# Side-chain swaps in a nanobody against a MoaD/ThiS family protein

The target is a MoaD/ThiS family protein from a Deltaproteobacteria bacterium.

Target sequence: MAIKIKALQPLSEKIGGNKLEMDWSGGTLGDLLSSLIKKNGPELEKELTGEDGSFAYLVSINGKVKRDISAPIQDGDEIFFFTPLGGG

Starting nanobody, numbered sequentially along the chain: QVQLVESGGGLVQAGGSLRLSCAASGFDFRIGLFYWYRQAPGKEREWVAAIDSRDDDPRYADSVKGRFTISRDNAKNTVYLQMNSLKPEDTAVYYCNVLLILPELQRRKYWGQGTQVTVSA

Structure prediction before any mutation:
């Protein structure tokens, strides 16, 4: 089972590409964020969060922005990380 | 209050083994991304191993791969570090750390007090 992760620079450099496929055994947005940090190490954590721990990115699941870390992520979902200013 | 309490450190001969424990409380253990870090005298703290509540896909620093195993027991809210084939260069204070992603998309990190591991030649 798998999900697709999309991102733009600079985040894409920290996760291994603009588009990547990731094995997924089920879980929430919070689980995905923790898993990405575990897999990619502290440089990804520093990119995703500021010193105060607030997230610098918005996340969409299948094109819908999600702010709830309990949001489920299912097989085949497309997860896009972006910034409010990056679409500018 | 989030608390992490390490135990199991001590003095051991090179080639020996130790098992460290990190007892966690004050948060939902299942959402924690757990690390073991270590800090040798005069050196910066470095991560050693990581585990989360998912897929049993632990991660290790190259210096410990094949010798150390991180694991967890959800029923006891405890993370372990099994250290085998210990070398003098493994001598350090070992710290348990948890990273939490909280409902407001807030990242928090918490540290234990550390436990000393000393490996004699």
């Amino acid at each position: 089972m798998a999900i697709k992760i999309k991102a733009l620079q600079p985040l894409s450099e920290k996760i291994g590409g603009n588009k990547l496929e990731m094995d997924w055994s089920g879980g929430t947005l919070g689980d995905l964020l923790s898993s990405l940090i575990k897999k990619n190490g502290p440089e990804l954590e520093k990119e995703l969060t500021g010193e105060d721990g607030s997230f610098a990115y918005l996340v969409s699941i299948n094109g819908k922005v999600k702010r709830d870390i309990s949001a489920p992520i299912q097989d085949g979902d497309e997860i896009f990380f972006f910034t409010p200013l990056g679409g500018g | 209050q989030v608390q992490l309490v390490e135990s199991g450190g001590g003095l051991v001969q090179a080639g020996g083994s130790l098992r460290l424990s990190c007892a966690a409380s004050g948060f939902d253990f299942r959402i924690g991304l757990f690390y073991w870090y270590r800090q040798a005298p005069g050196k910066e703290r470095e991560w050693v191993a990581a585990i989360d509540s998912r897929d049993d896909d632990p991660r290790y620093a190259d210096s410990v791969k094949g010798r150390f195993t991180i694991s967890r027991d959800n029923a006891k809210n405890t993370v372990y570090l099994q250290m085998n084939s210990l070398k003098p260069e493994d001598t350090a204070v070992y710290y348990c750390n948890v990273l939490l992603i909280l409902p407001e998309l807030q990242r928090r990190k918490y540290w234990g007090q550390g436990t000393q591991v000393t490996v004699s030649a």

All structures and outcomes here are computed predictions, and no binding has been measured.

## 1. Design D57F + I101Q

Consider D57F + I101Q, which is predicted to weaken binding sharply. In the starting binder, CDR2 Asp57 forms a salt bridge with target Lys39 and a backbone hydrogen bond to Lys38, while CDR3 Ile101 rests against target Leu33 and Phe55. The variant cannot be placed reliably. Either the lost charge or the added polarity at 101 could be responsible.

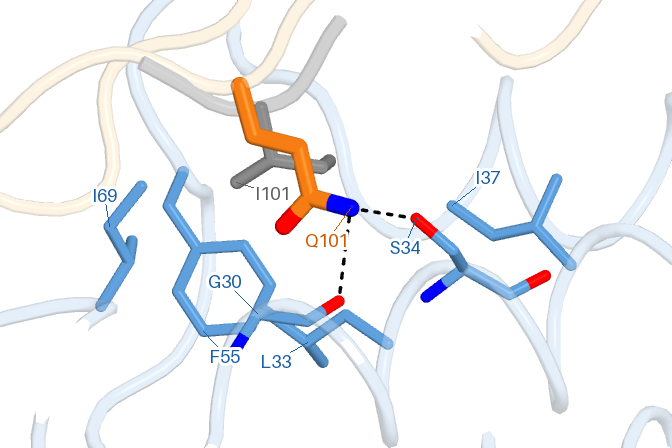
I101Q near target Leu33 and Phe55, with the old side chain gray, the new one orange and target residues blue. In every panel, a dashed line is a polar contact in that particular model; the text goes by what most predictions agree on, which may be fewer bonds.

## 2. Design D52L

The D52L variant is expected to bind far less strongly. Asp52, in CDR2, lies against target Lys38 and pairs with its charge. Leucine cannot form that salt bridge, which probably explains why no dependable complex emerges.

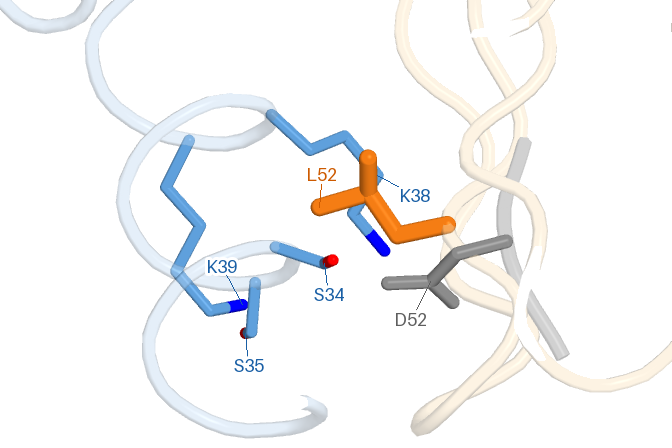
D52L, overlaid on the earlier design's pose, near target Lys38 and Lys39.

## 3. Design L99F

In the model, L99F leaves the binder holding the target much less tightly. CDR3 Leu99 sits against target Ile37 and Glu45, both helical. With phenylalanine the binding position becomes uncertain, suggesting that a rigid ring suits this spot poorly.

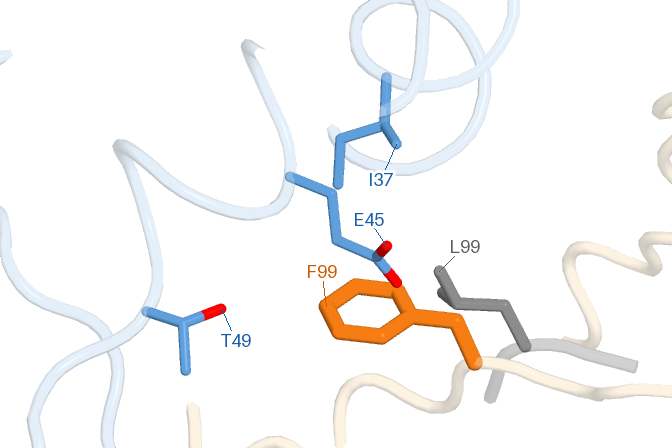
L99F beside target Ile37, Glu45 and Thr49.

## 4. Design D55S + R107N

Carrying D55S + R107N, the binder is greatly impaired in predicted binding. CDR2 Asp55 has no persistent contact. CDR3 Arg107 bridges to target Glu45, touches Thr49 and Gly53, and hydrogen-bonds to the backbones of Gly50 and Gly53. Short, polar asparagine may replace it poorly, but the variant has no trustworthy pose and neither swap is isolated.

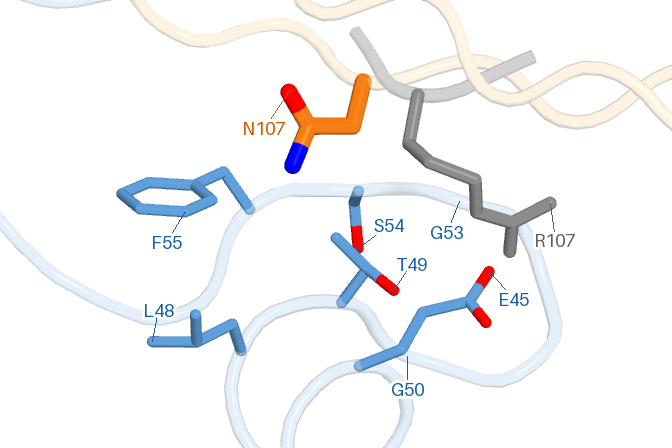
R107N near target Glu45, Thr49, Gly50 and Gly53.

## 5. Design P103A + R107L

On the model's reading, P103A + R107L is a gain for binding. Leu107 gives up the Glu45 salt bridge but keeps the backbone bond to target Gly53 and meets Phe55, which binder Ile101 releases. Hydrophobic contact may therefore compensate for the charge. In the same loop, Pro103 grazes target Arg67 and Ile69, and alanine only Ile69. The credit cannot be divided, and both swaps carry forward.

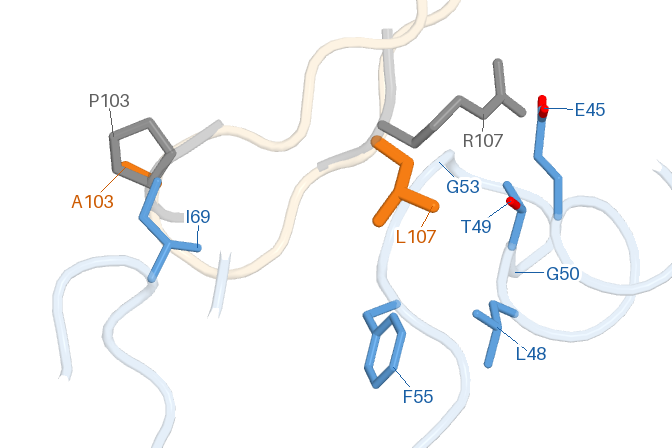
R107L and P103A with target Glu45, Gly53, Phe55 and Ile69.

## 6. Design Y35L + E104L

Y35L + E104L is predicted to worsen binding greatly relative to the best design so far. CDR1 Tyr35 brushes target Ile37 and Glu45, whereas leucine makes no lasting contact. CDR3 position 104 only skims target Arg67, before and after. Such small contact changes do not explain so large a loss.

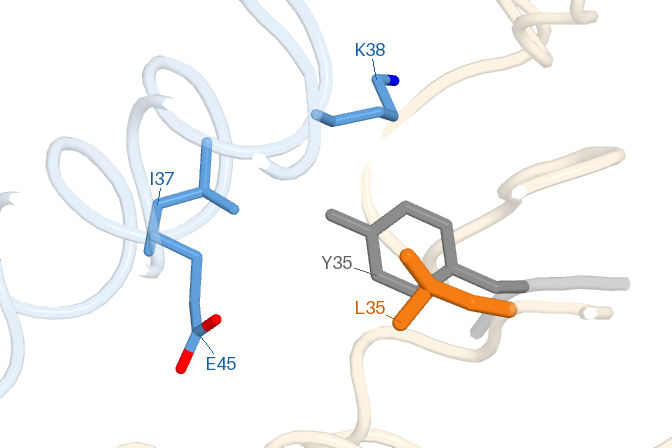
Y35L near target Ile37, Lys38 and Glu45.

## 7. Design Y35K

The Y35K variant is modelled as binding more strongly. Lysine turns tyrosine's marginal contact into a salt bridge with target Glu45, while binder Lys109 loses its close contact with that residue. A long, positive side chain plausibly complements the glutamate as neither tyrosine nor leucine can. The swap is kept.

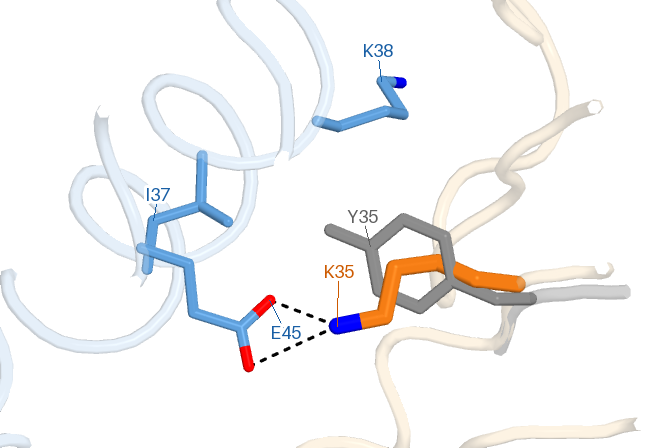
Y35K with target Glu45, Ile37 and Lys38.

## 8. Design I101P

By prediction, I101P leaves the binder attached far less tightly. In the best design so far, Ile101 covers target Leu33 and Ser34, whereas proline reaches only Gly30. New contacts from binder Arg54 to target Asp31 and binder Leu105 to target Leu29 do not compensate. Proline probably covers this helix poorly and may also constrain CDR3.

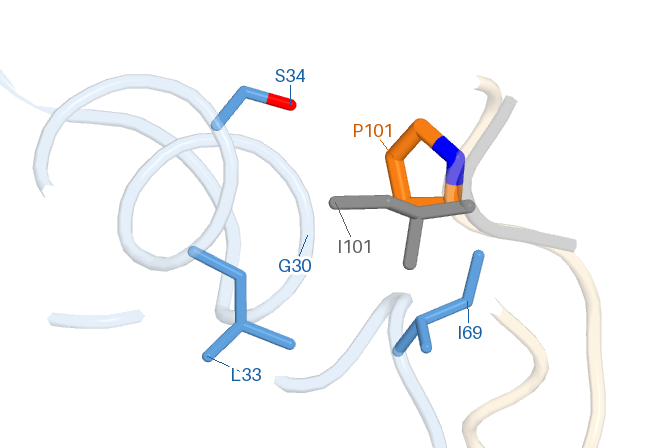
I101P beside target Gly30, Leu33 and Ser34.

## 9. Design L99F + L105M

Carrying L99F + L105M, the binder falls below the best design so far in computed binding. Phe99 touches the same target residues as leucine, Ile37 and Glu45. In CDR3, Met105 keeps leucine's backbone bond to target Phe55 and its contacts with Phe55 and Arg67, trading Ile69 for Leu29 and Leu33. Design 3 makes Phe99 the likelier culprit.

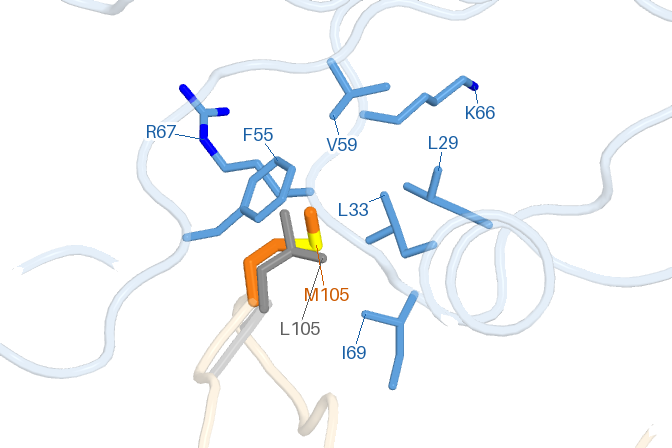
L105M among target Leu29, Leu33, Phe55, Arg67 and Ile69.

## 10. Design I101P + L105M

As modelled, I101P + L105M is a loss for binding. Pro101 leaves target Leu33 and Ser34 for Gly30 and Ile69, while Met105 retains leucine's contacts and adds target Leu29. The loss is smaller than with I101P alone, so methionine may offset some of the damage.

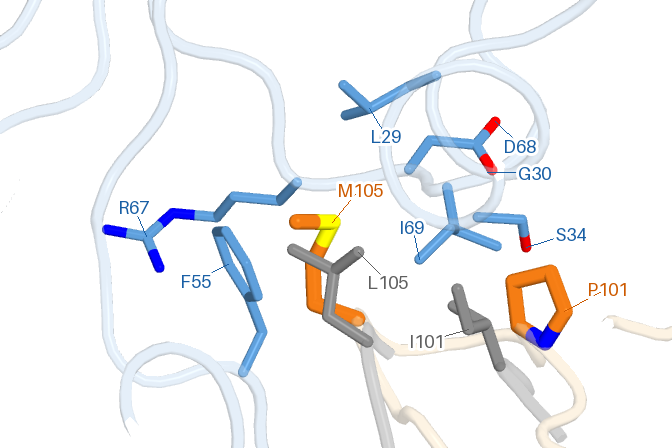
L105M and I101P with target Leu29, Gly30, Phe55 and Ile69.

## 11. Design L99F + I101P

Consider L99F + I101P, which is expected to worsen binding. Phe99 stays against target Ile37 and Glu45, and Pro101 again shifts to Gly30 and Ile69. Binder Leu33 picks up target Ser34, as in design 10. The pair costs less than I101P alone, which the contacts do not clearly explain, so these effects should not be treated as additive.

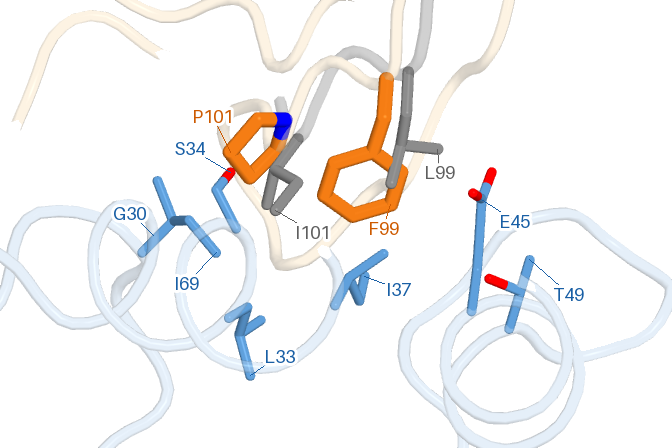
I101P and L99F with target Gly30, Ile37, Glu45 and Ile69.

## 12. Design I101W + R108H

The I101W + R108H variant is predicted to bind much less strongly. Tryptophan keeps target Leu33 and Ser34 and spreads onto Ile37, Thr49, Phe55 and Ile69. However, binder Gln106 loses target Ser54 and binder Leu107 loses Phe55, suggesting that the large ring displaces its CDR3 neighbours. His108 may also contribute, since it drops arginine's faint contacts with target Asp52 and Gly53.

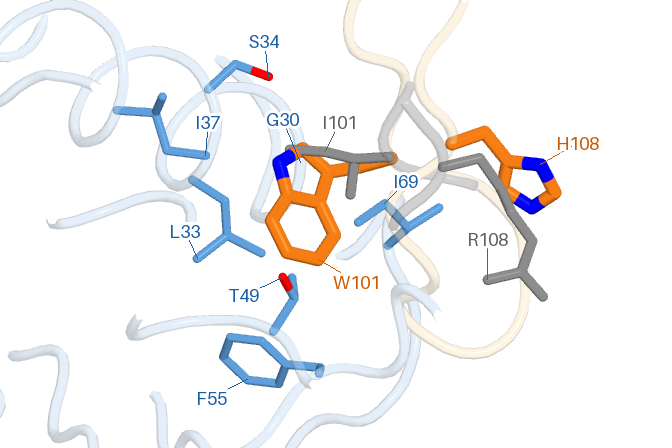
I101W and R108H with target Leu33, Ile37, Phe55 and Ile69.

## 13. Design E104G + L105M

According to the prediction, E104G + L105M leaves the binder holding the target more tightly. Met105 adds target Leu29 while preserving Phe55, Arg67, Ile69 and the backbone bond. Its flexible side chain may reach further into this largely hydrophobic patch. Gly104 loses only a glancing contact with target Arg67 and might ease the loop's turn. Neither is tested alone, and both carry forward.

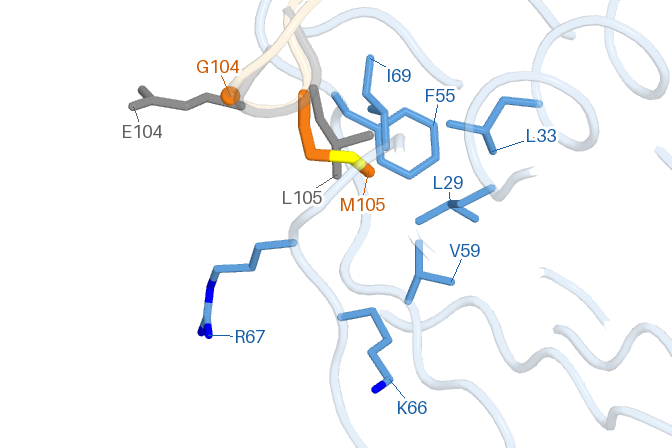
L105M and E104G with target Leu29, Phe55, Arg67 and Ile69.

## 14. Design L99F

Carrying L99F, the binder is far weaker in predicted binding than the best design so far. The ring again contacts target Ile37 and Glu45. Binder Lys109 gains a salt bridge to Glu45, but binder Arg59 loses a hydrogen bond to the backbone of target Lys39. These changes hardly account for the size of the loss, although every design containing Phe99 is consistent with a poor fit.

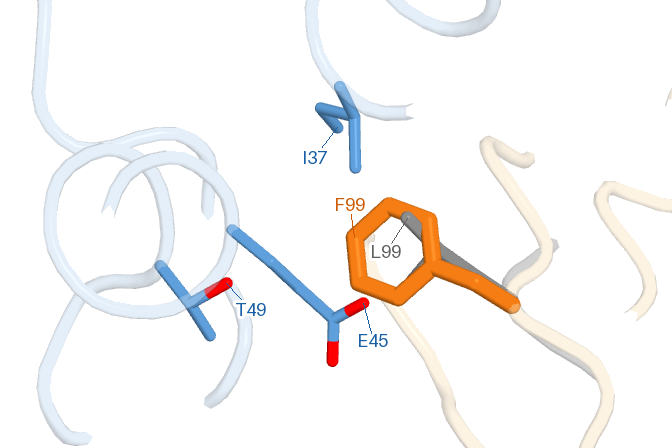
L99F near target Ile37, Glu45 and Thr49.

## 15. Design D55E + I101P

In computed terms, D55E + I101P is a large loss for binding. Unlike aspartate, Glu55 reaches the target, hydrogen-bonding to Ser35 and forming salt bridges with Lys38 and Lys39. Pro101, however, again abandons target Leu33 and Ser34, and binder Leu107 loses target Thr49. Proline is the likelier cause, and the value of Glu55 alone remains unknown.

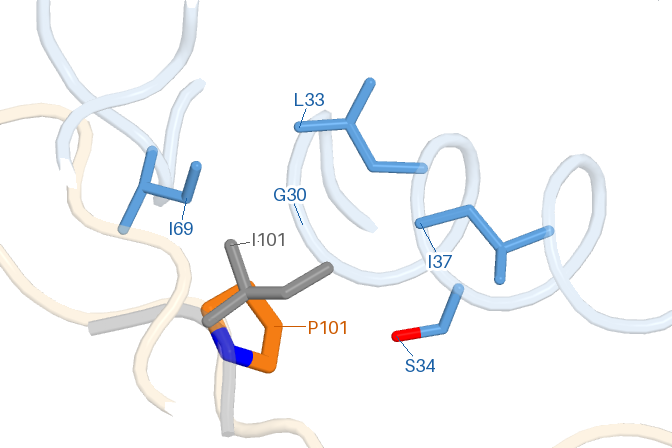
I101P near target Gly30, Leu33, Ser34 and Ile69.

## 16. Design K109S

Consider K109S, which is predicted to leave binding about the same. CDR3 position 109 only grazes target Glu45 with either side chain, so the lysine is probably dispensable once binder Lys35 pairs with that charge. Elsewhere, binder Asp55 gains a salt bridge to target Lys38, and binder Arg54 shifts from target Trp24 to Asp31. The swap is not retained.

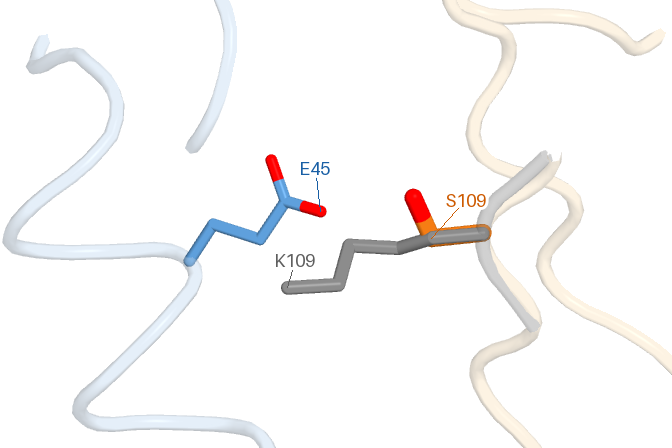
K109S beside target Glu45.

## What the target wants from a binder

The best design overall is design 13, carrying Y35K + P103A + E104G + L105M + R107L. Its interface is modelled with confidence, and its predicted binding is far better than that of the start.

Final sequence: QVQLVESGGGLVQAGGSLRLSCAASGFDFRIGLFKWYRQAPGKEREWVAAIDSRDDDPRYADSVKGRFTISRDNAKNTVYLQMNSLKPEDTAVYYCNVLLILAGMQLRKYWGQGTQVTVSA

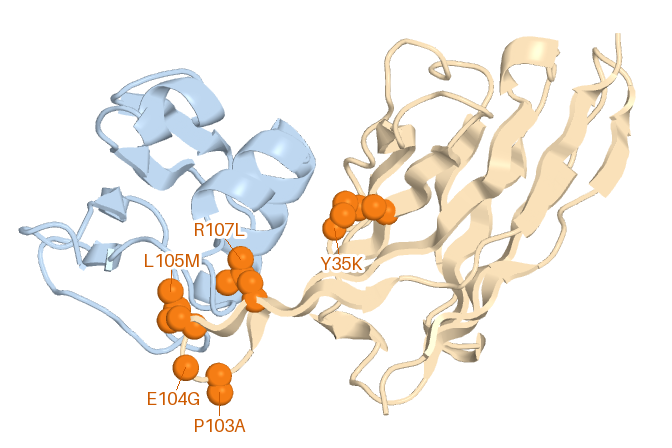
The final complex, with the target pale blue, the binder pale orange and side chains that differ from the start as orange spheres.

The predictions favor complementary charges along the target's helices. Binder Asp52 pairs with target Lys38, and binder Lys35 with target Glu45, each supported by a single swap. Binder Asp57 pairs with target Lys39, although its contribution is not isolated.

In CDR3, they favor medium-sized, nonaromatic hydrophobic side chains: Leu99 against target Ile37, Ile101 against Leu33 and Ser34, Met105 among Leu29, Phe55 and Ile69, and Leu107 against Thr49 and Phe55. Binder positions 105 and 107 also hold backbone bonds to target Phe55 and Gly53. Small residues suit 103 and 104, at least alongside their partner swaps, and 109 tolerates serine.

The predictions argue against removing the charge at binder position 52, placing phenylalanine at 99 or proline at 101, and, less certainly, placing glutamine or tryptophan at 101. Extra contacts alone do not ensure better predicted binding when they come at the expense of existing ones.